Mutating a nanobody against a rhodanese domain-containing protein

The nanobody covered a surface formed by the target's N-terminal stretch, part of a helix, a strand and the adjoining loops. That target was a rhodanese domain-containing protein from Pancrustacea, possibly just one domain of it. All structures and effects on binding described here were computed, not measured.

Target sequence: MGDETTPEIEYEALAAGVKDGSLIVIDVRNPEEIASQGRIPGSINIPLPEVPDVFKNLSDEEFASRFGFNKKSSKPLVFSCRSGRRAEAAIDNLLPFGLPNNYLLYRGSWSDWVEKGGEVEQA

Starting nanobody: EVQLVESGGGLVQPGGSLRLSCVGSGRTSDIFFMGWYRQAPGQEPEFLARIFRNGYIEYADSVKGRFTISRDLAKSTVYLQMDYLKPEDTAVYYCNAFVISSAKEAWGQGTQVTVSS

The predicted pose of the binder on its target:
Amino acid sequence: MGDETTPEIEYEALAAGVKDGSLIVIDVRNPEEIASQGRIPGSINIPLPEVPDVFKNLSDEEFASRFGFNKKSSKPLVFSCRSGRRAEAAIDNLLPFGLPNNYLLYRGSWSDWVEKGGEVEQA
Amino acid sequence: EVQLVESGGGLVQPGGSLRLSCVGSGRTSDIFFMGWYRQAPGQEPEFLARIFRNGYIEYADSVKGRFTISRDLAKSTVYLQMDYLKPEDTAVYYCNAFVISSAKEAWGQGTQVTVSS
Repeated sequence: MGDETTPEIEYEALAAGVKDGSLIVIDVRNPEEIASQGRIPGSINIPLPEVPDVFKNLSDEEFASRFGFNKKSSKPLVFSCRSGRRAEAAIDNLLPFGLPNNYLLYRGSWSDWVEKGGEVEQA
Repeated sequence: EVQLVESGGGLVQPGGSLRLSCVGSGRTSDIFFMGWYRQAPGQEPEFLARIFRNGYIEYADSVKGRFTISRDLAKSTVYLQMDYLKPEDTAVYYCNAFVISSAKEAWGQGTQVTVSS
């Protein structure tokens, strides 16, 4: 077994999980990108600068009220951005907190989703 | 593909212990978490415990302190140590795993645990 790295999910599995609701997509792009480009269906926007604060400092109740899912959800949390860098940074920022680490990286992110013809939800 | 096979079930007296094993085979590097559920006749399946790829562990409140999940990564095996067993623990115990490449859970066939004097 090589070095531990954040597990990654690819387009086809992501699209299946989005469709059946078996995972939660967290999009760390800024809101202007989502407004102009659209989003992966059902994804939840938490812009990268906010990620450490909302996961660390909001109570479970405040988090759920604000984002519509439980911070400690047993569903995999899939991080996405435009091209993967911000999504990976978001996960790295959460590791020191010792929170439930059910995180997956969609490295291709929005660029790959569009390239592969994924369904787009307008903002 | 991931296949899961449970073992270690059986008949035990109240207050006794059992250790269940779940061996994963196939693309086991693709497993995000493995865990245990149980189902008694006429009841909904009950989550018991799971262990994530990074070692994080969750327990259901109903079994916390009595059940312990552990793993052997080299053998792709997850264990459930069950202590201080009660008749109400009687059920079929199922291993499950979340498989990344399909975004779906795989399930074993189950192993019967009966706690009875």

Numbering runs sequentially along each chain and follows no antibody scheme. Mutations were always in the nanobody, and each design was compared with the parent sequence, meaning the best one up to that point.

The first design combined Y56->D in CDR2 with F98->I in CDR3. Y56 had rested on target P100, and F98 on target P76. The modelled interface deteriorated sharply, and no reliable binding arrangement emerged. Aromatic rings stack well on proline, so losing both rings was a plausible cause, though their effects could not be separated.

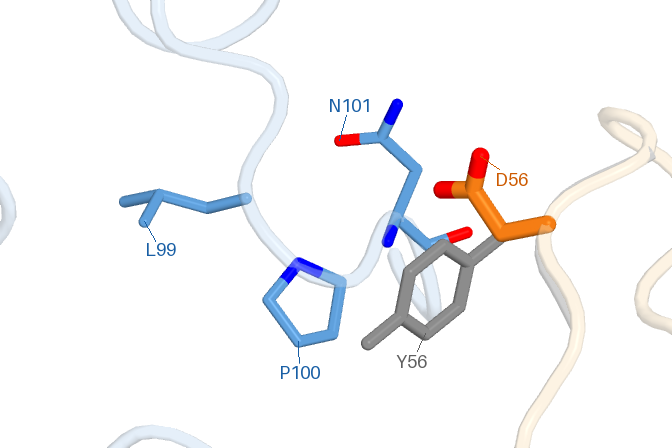
Y56->D laid onto the parent pose near target L99, P100 and N101, with the old side chain gray, the new one orange and target residues blue. Here and below, any dashes link polar atoms that lie close in one sampled model; the discussion ignores those that don't recur across predictions.

Next came F52->T and N54->H in CDR2, with I100->Y in CDR3. F52 had lain against target N102, N54 had hydrogen-bonded to the backbone of target N101, and I100 had met target I9 and L104. The combination was computed to be unfavorable. T52 and H54 made only glancing contacts, while Y100 kept target L104 but traded I9 for P7 and E8. Any of these losses could have been responsible.

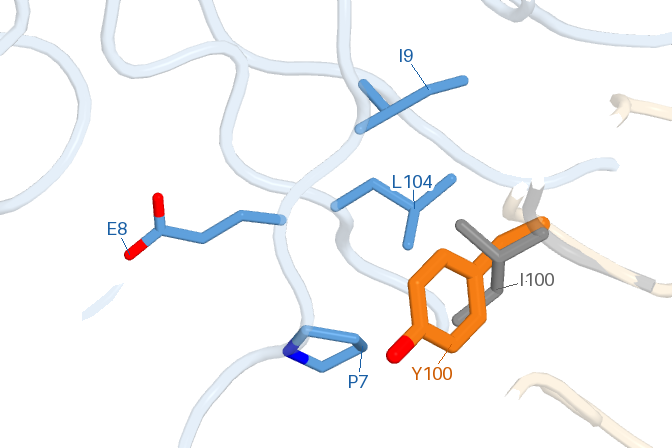
I100->Y with target P7, E8, I9 and L104.

F32->L was paired with Y56->F. In CDR1, F32 had spanned target P7, P76, N102, Y103 and L104, while Y56 sat on target P100. The modelled interface was essentially unchanged, and the parent sequence stayed. L32 retained target P76, N102 and L104, and F56 moved to target N101. A smaller hydrophobic residue at 32 and a ring without a hydroxyl at 56 seemed tolerable together.

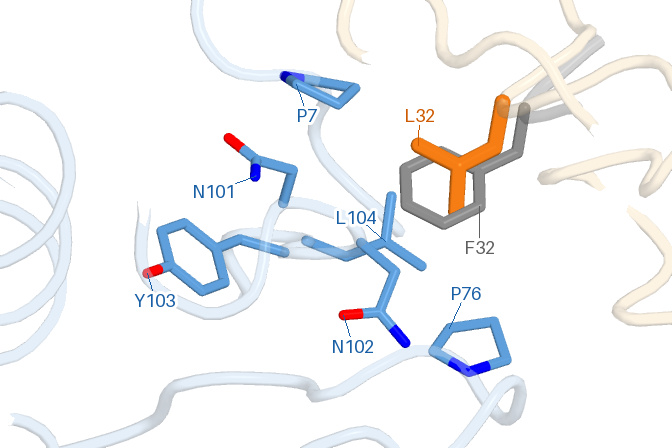
F32->L with target P7, P76 and N101 through L104.

S101->F altered a CDR3 serine that only grazed A13 in the target's helix. This mutation was computed to be strongly unfavorable, leaving the nanobody without a dependable placement. The serine had little contact to lose, which suggested that a bulky ring crowded the helix or disturbed the loop.

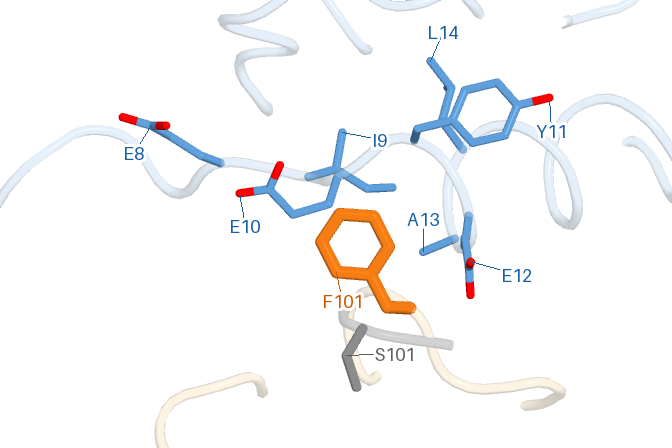
S101->F laid onto the parent pose beside target E8 through L14.

Further along CDR3, S102->V accompanied A103->Q. S102 had brushed target A13 and A16, whereas A103 sat against target A13 and made a backbone hydrogen bond to target S22. The modelled interface deteriorated severely, with no trustworthy complex. Glutamine may have been too long for the alanine's space, but the valine could also have contributed.

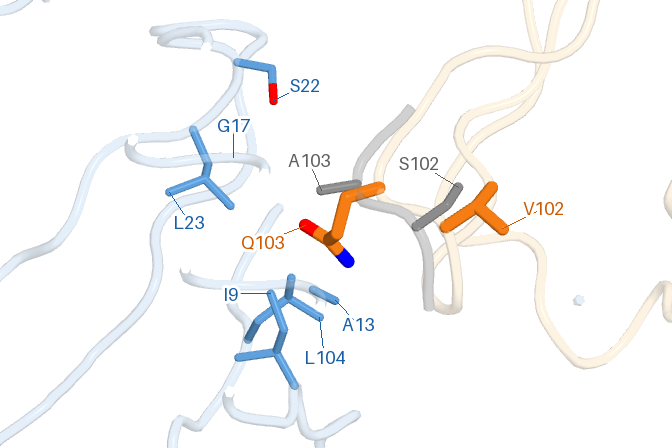
A103->Q and S102->V near target I9, A13, G17, S22 and L23.

Y56->S, I100->P and A103->N changed the residues lying on target P100, on I9 and L104, and on A13, respectively. Together they were computed to be highly unfavorable, and the pose became uncertain. Serine offered little packing surface, proline constrained the backbone and asparagine added polar bulk, so each was a possible cause.

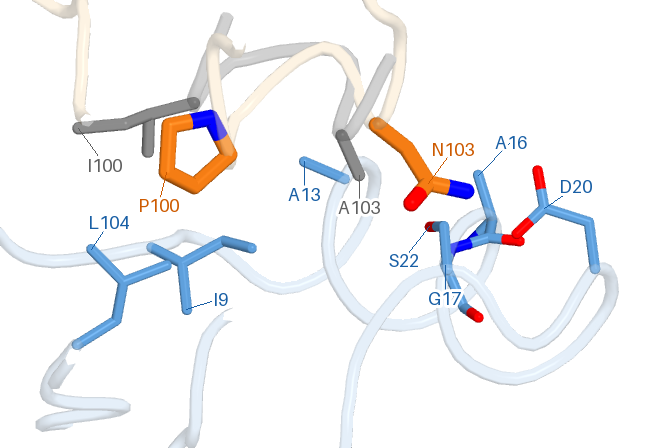
A103->N and I100->P laid onto the parent pose near target I9, A13, S22 and L104.

F98->G removed the side chain that covered target P76. The modelled interface deteriorated greatly, and no credible pose remained. This single mutation showed that position 98 mattered, probably through hydrophobic packing, although glycine could also have loosened CDR3.

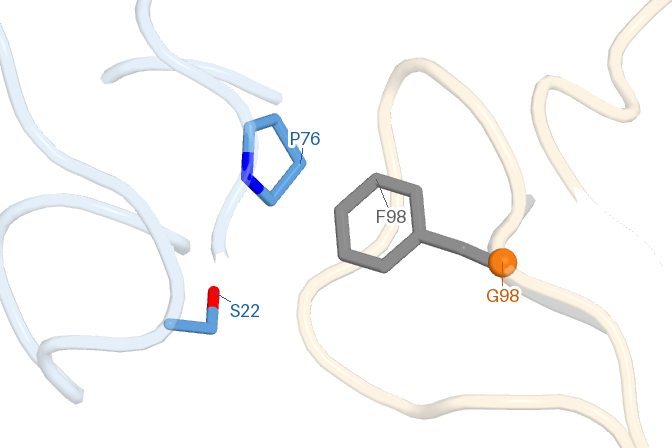
F98->G laid onto the parent pose near target S22 and P76.

Another design joined R53->W, Y56->F and S102->T. R53 in CDR2 had leaned on target P7, Y56 on target P100, and S102 lightly on target A13 and A16. The modelled interface improved, and this became the parent sequence. W53 spread across target E4, T5, T6 and P7 and hydrogen-bonded to the backbone of target N101, while F56 and T102 kept their predecessors' contacts. The broad indole ring was the likeliest source of the gain, though it was not tested alone.

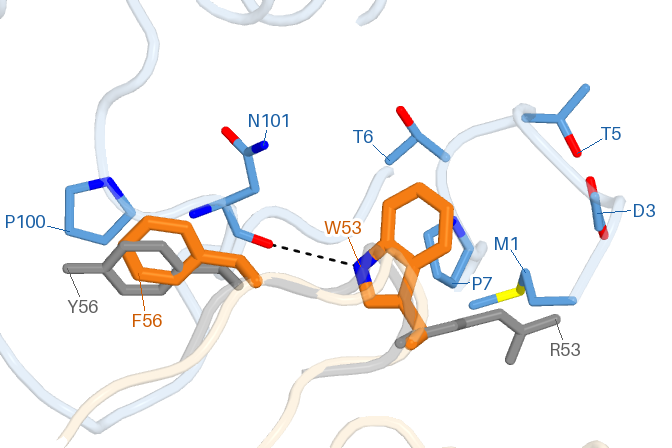
R53->W and Y56->F with target M1, D3, T5, T6, P7, P100 and N101.

W53->L and F98->M then replaced the rings on the target's N-terminal stretch and on its P76. The pair was computed to be very unfavorable and yielded no convincing pose. Both replacements were hydrophobic, so greasiness alone apparently could not stand in for a flat ring at one or both sites.

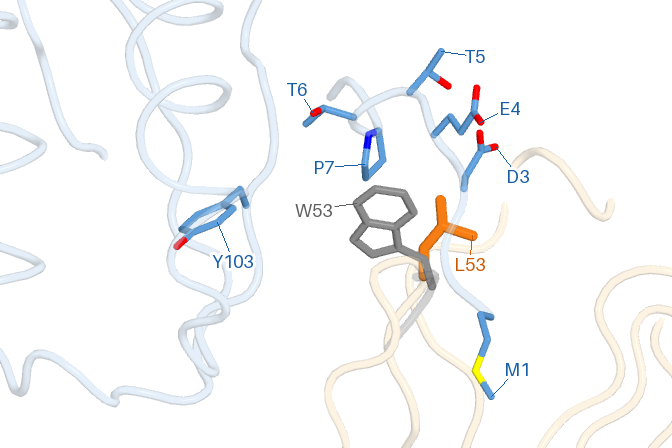
W53->L with target M1, D3 through P7, and Y103.

F98->W changed only the residue on target P76. It was computed to be favorable and was carried forward. W98 kept that proline and also reached target L23 and L104, probably filling a hydrophobic patch that phenylalanine had only partly covered. The gain came despite the loss of a salt bridge between nanobody K104 and target D20.

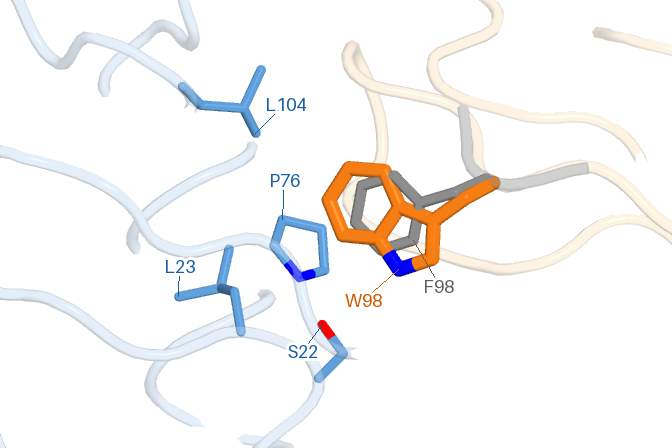
F98->W with target S22, L23, P76 and L104.

I57->T affected a CDR2 residue with no consistent target contact. The modelled interface held about level, and the mutation was not retained. T57 made no steady contact either. The salt bridge from nanobody K104 to target D20 returned without evident benefit, suggesting it counted for little.

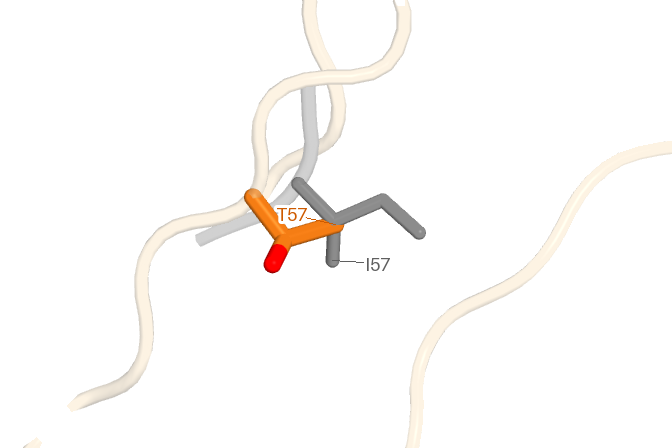
I57->T, with no target residue close enough to be drawn.

F32->N was combined with E58->N. F32 had bridged target P7, P76 and N102 through L104, while E58 in CDR2 just skimmed target P100. A large deterioration of the modelled interface followed. N32 held only target L104, and N58 remained marginal. Since leucine had been tolerated at 32, the loss of hydrophobic packing there was the more likely explanation.

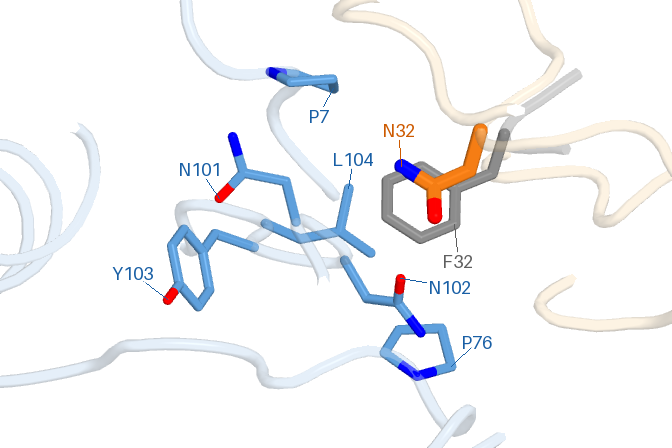
F32->N with target P7, P76 and N101 through L104.

F33->I came with N54->H. F33 in CDR1 had scarcely reached target S74, and N54 by then only brushed target E4 and N101. With these mutations the modelled interface improved, giving a new parent sequence. H54 settled against target L95 and N101, while I33 stayed peripheral. Nanobody F52 gained target P100, W53 exchanged target E4 through T6 for M1, and the salt bridge re-formed. Better seating of CDR2 may have helped, but histidine had also appeared in an unfavorable design, so any benefit from it seemed to depend on its neighbors.

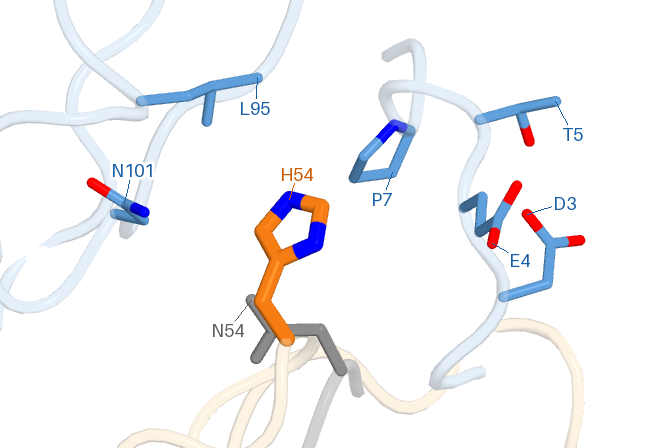
N54->H with target D3, E4, T5, P7, L95 and N101.

T28->M and F56->I changed a CDR1 residue at the edge of target M1 and the ring lying on target L99 and P100. This design was computed to be markedly unfavorable. M28 found no stable partner, and I56 lay on target N101 instead. Nanobody F52 lost target P100, and I31 and W53 lost target M1, suggesting a disturbance beyond the mutated sites.

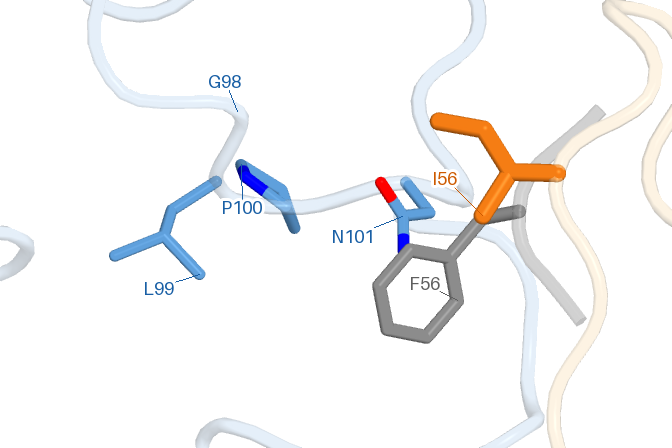
F56->I with target G98, L99, P100 and N101.

W53->V replaced the indole then covering target M1, G2 and P7. The modelled interface deteriorated steeply. V53 hardly reached target P7, nanobody I31 lost target M1, and the salt bridge disappeared. Valine was probably too short to hold the target's N-terminal stretch.

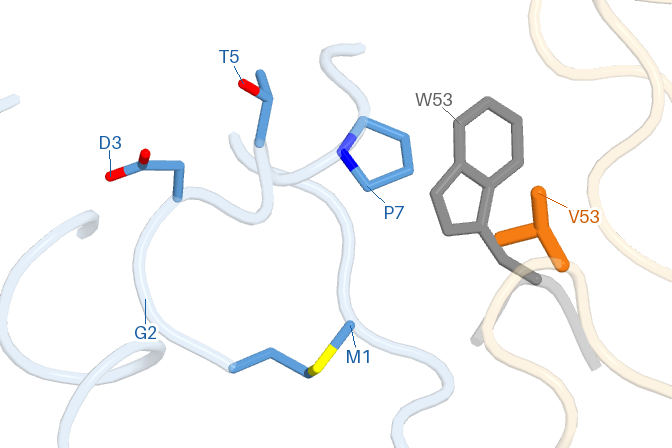
W53->V with target M1, G2, D3, T5 and P7.

R50->G and S101->R involved a CDR2 arginine resting on target S74 and the serine beside target A13. They were computed to be strongly unfavorable. G50 had no steady contact, R101 still only grazed the helix, and the salt bridge was lost. The missing arginine could have been responsible, as could added bulk at 101, where phenylalanine had also fared badly.

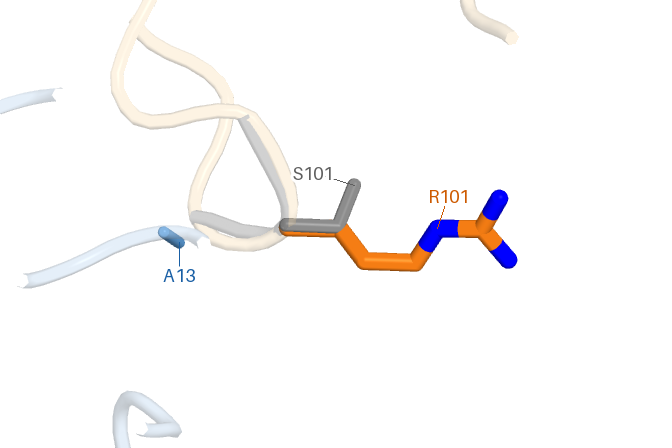
S101->R with target A13.

F56->I was also made alone, replacing the ring on target L99 and P100. Here the modelled interface deteriorated substantially and the pose shifted. I56 again lay on target N101, with the same losses at target P100 and M1. This mutation was therefore enough to account for the earlier result with T28->M, and a flat ring appeared to seat CDR2 better than a branched chain.

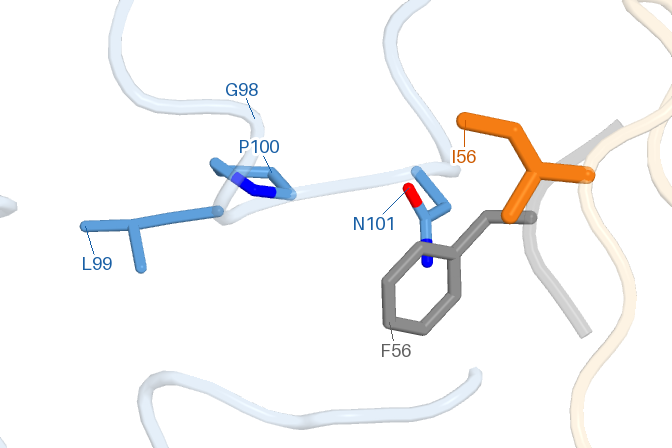
F56->I alone, with target G98, L99, P100 and N101.

F32->W, F56->I and E58->D changed the ring spanning target P7, P76 and N102 through L104, the ring on target L99 and P100, and a glutamate just reaching target K72. The result was computed to be highly unfavorable. W32 preserved the phenylalanine's contacts, D58 made no steady ones, and I56 again lay on target N101. A new hydrogen bond from nanobody H54 to target N101 did not compensate. F56->I probably dominated, leaving the value of W32 unresolved.

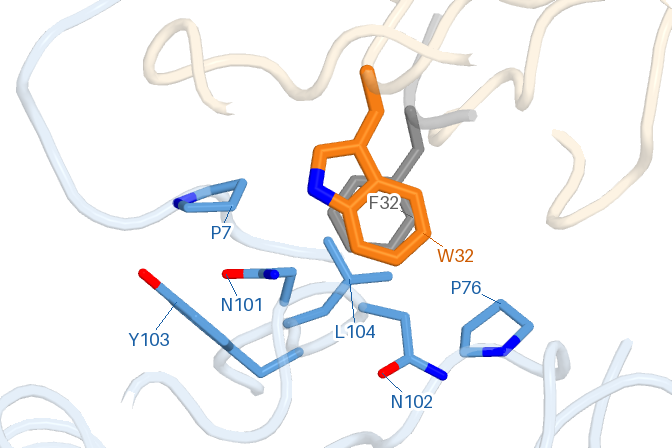
F32->W with target P7, P76 and N101 through L104.

The best design overall carried F33->I, R53->W, N54->H, Y56->F, F98->W and S102->T. Its modelled interface was greatly improved over the start and was predicted with confidence.

Final nanobody: EVQLVESGGGLVQPGGSLRLSCVGSGRTSDIFIMGWYRQAPGQEPEFLARIFWHGFIEYADSVKGRFTISRDLAKSTVYLQMDYLKPEDTAVYYCNAWVISTAKEAWGQGTQVTVSS

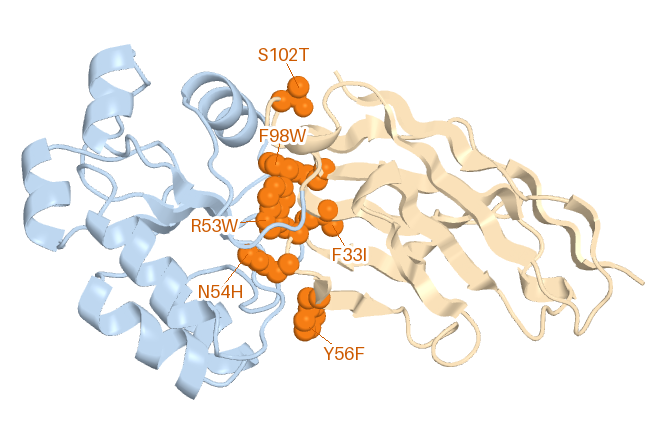
The whole final complex, with the target pale blue, the nanobody pale orange and side chains differing from the start as orange spheres.

The predictions favored broad aromatic side chains on this target's prolines and nearby hydrophobic residues. The best-supported choices were tryptophan at nanobody position 98 against target L23, P76 and L104, tryptophan at 53 against target M1, G2 and P7, and an aromatic ring at 56 on target L99 and P100. Position 32 appeared to need a hydrophobic residue over target P76, N102 and L104. Nanobody F52, H54 and I100 added packing, though none was tested alone, and the salt bridge to target D20 seemed dispensable.

Beside the target's helix, the predictions favored keeping nanobody positions 101 and 103 small, with firmer evidence for 101. They argued against bulk there, against glycine at 98, valine at 53 and isoleucine at 56, and, less directly, against a small polar residue at 32.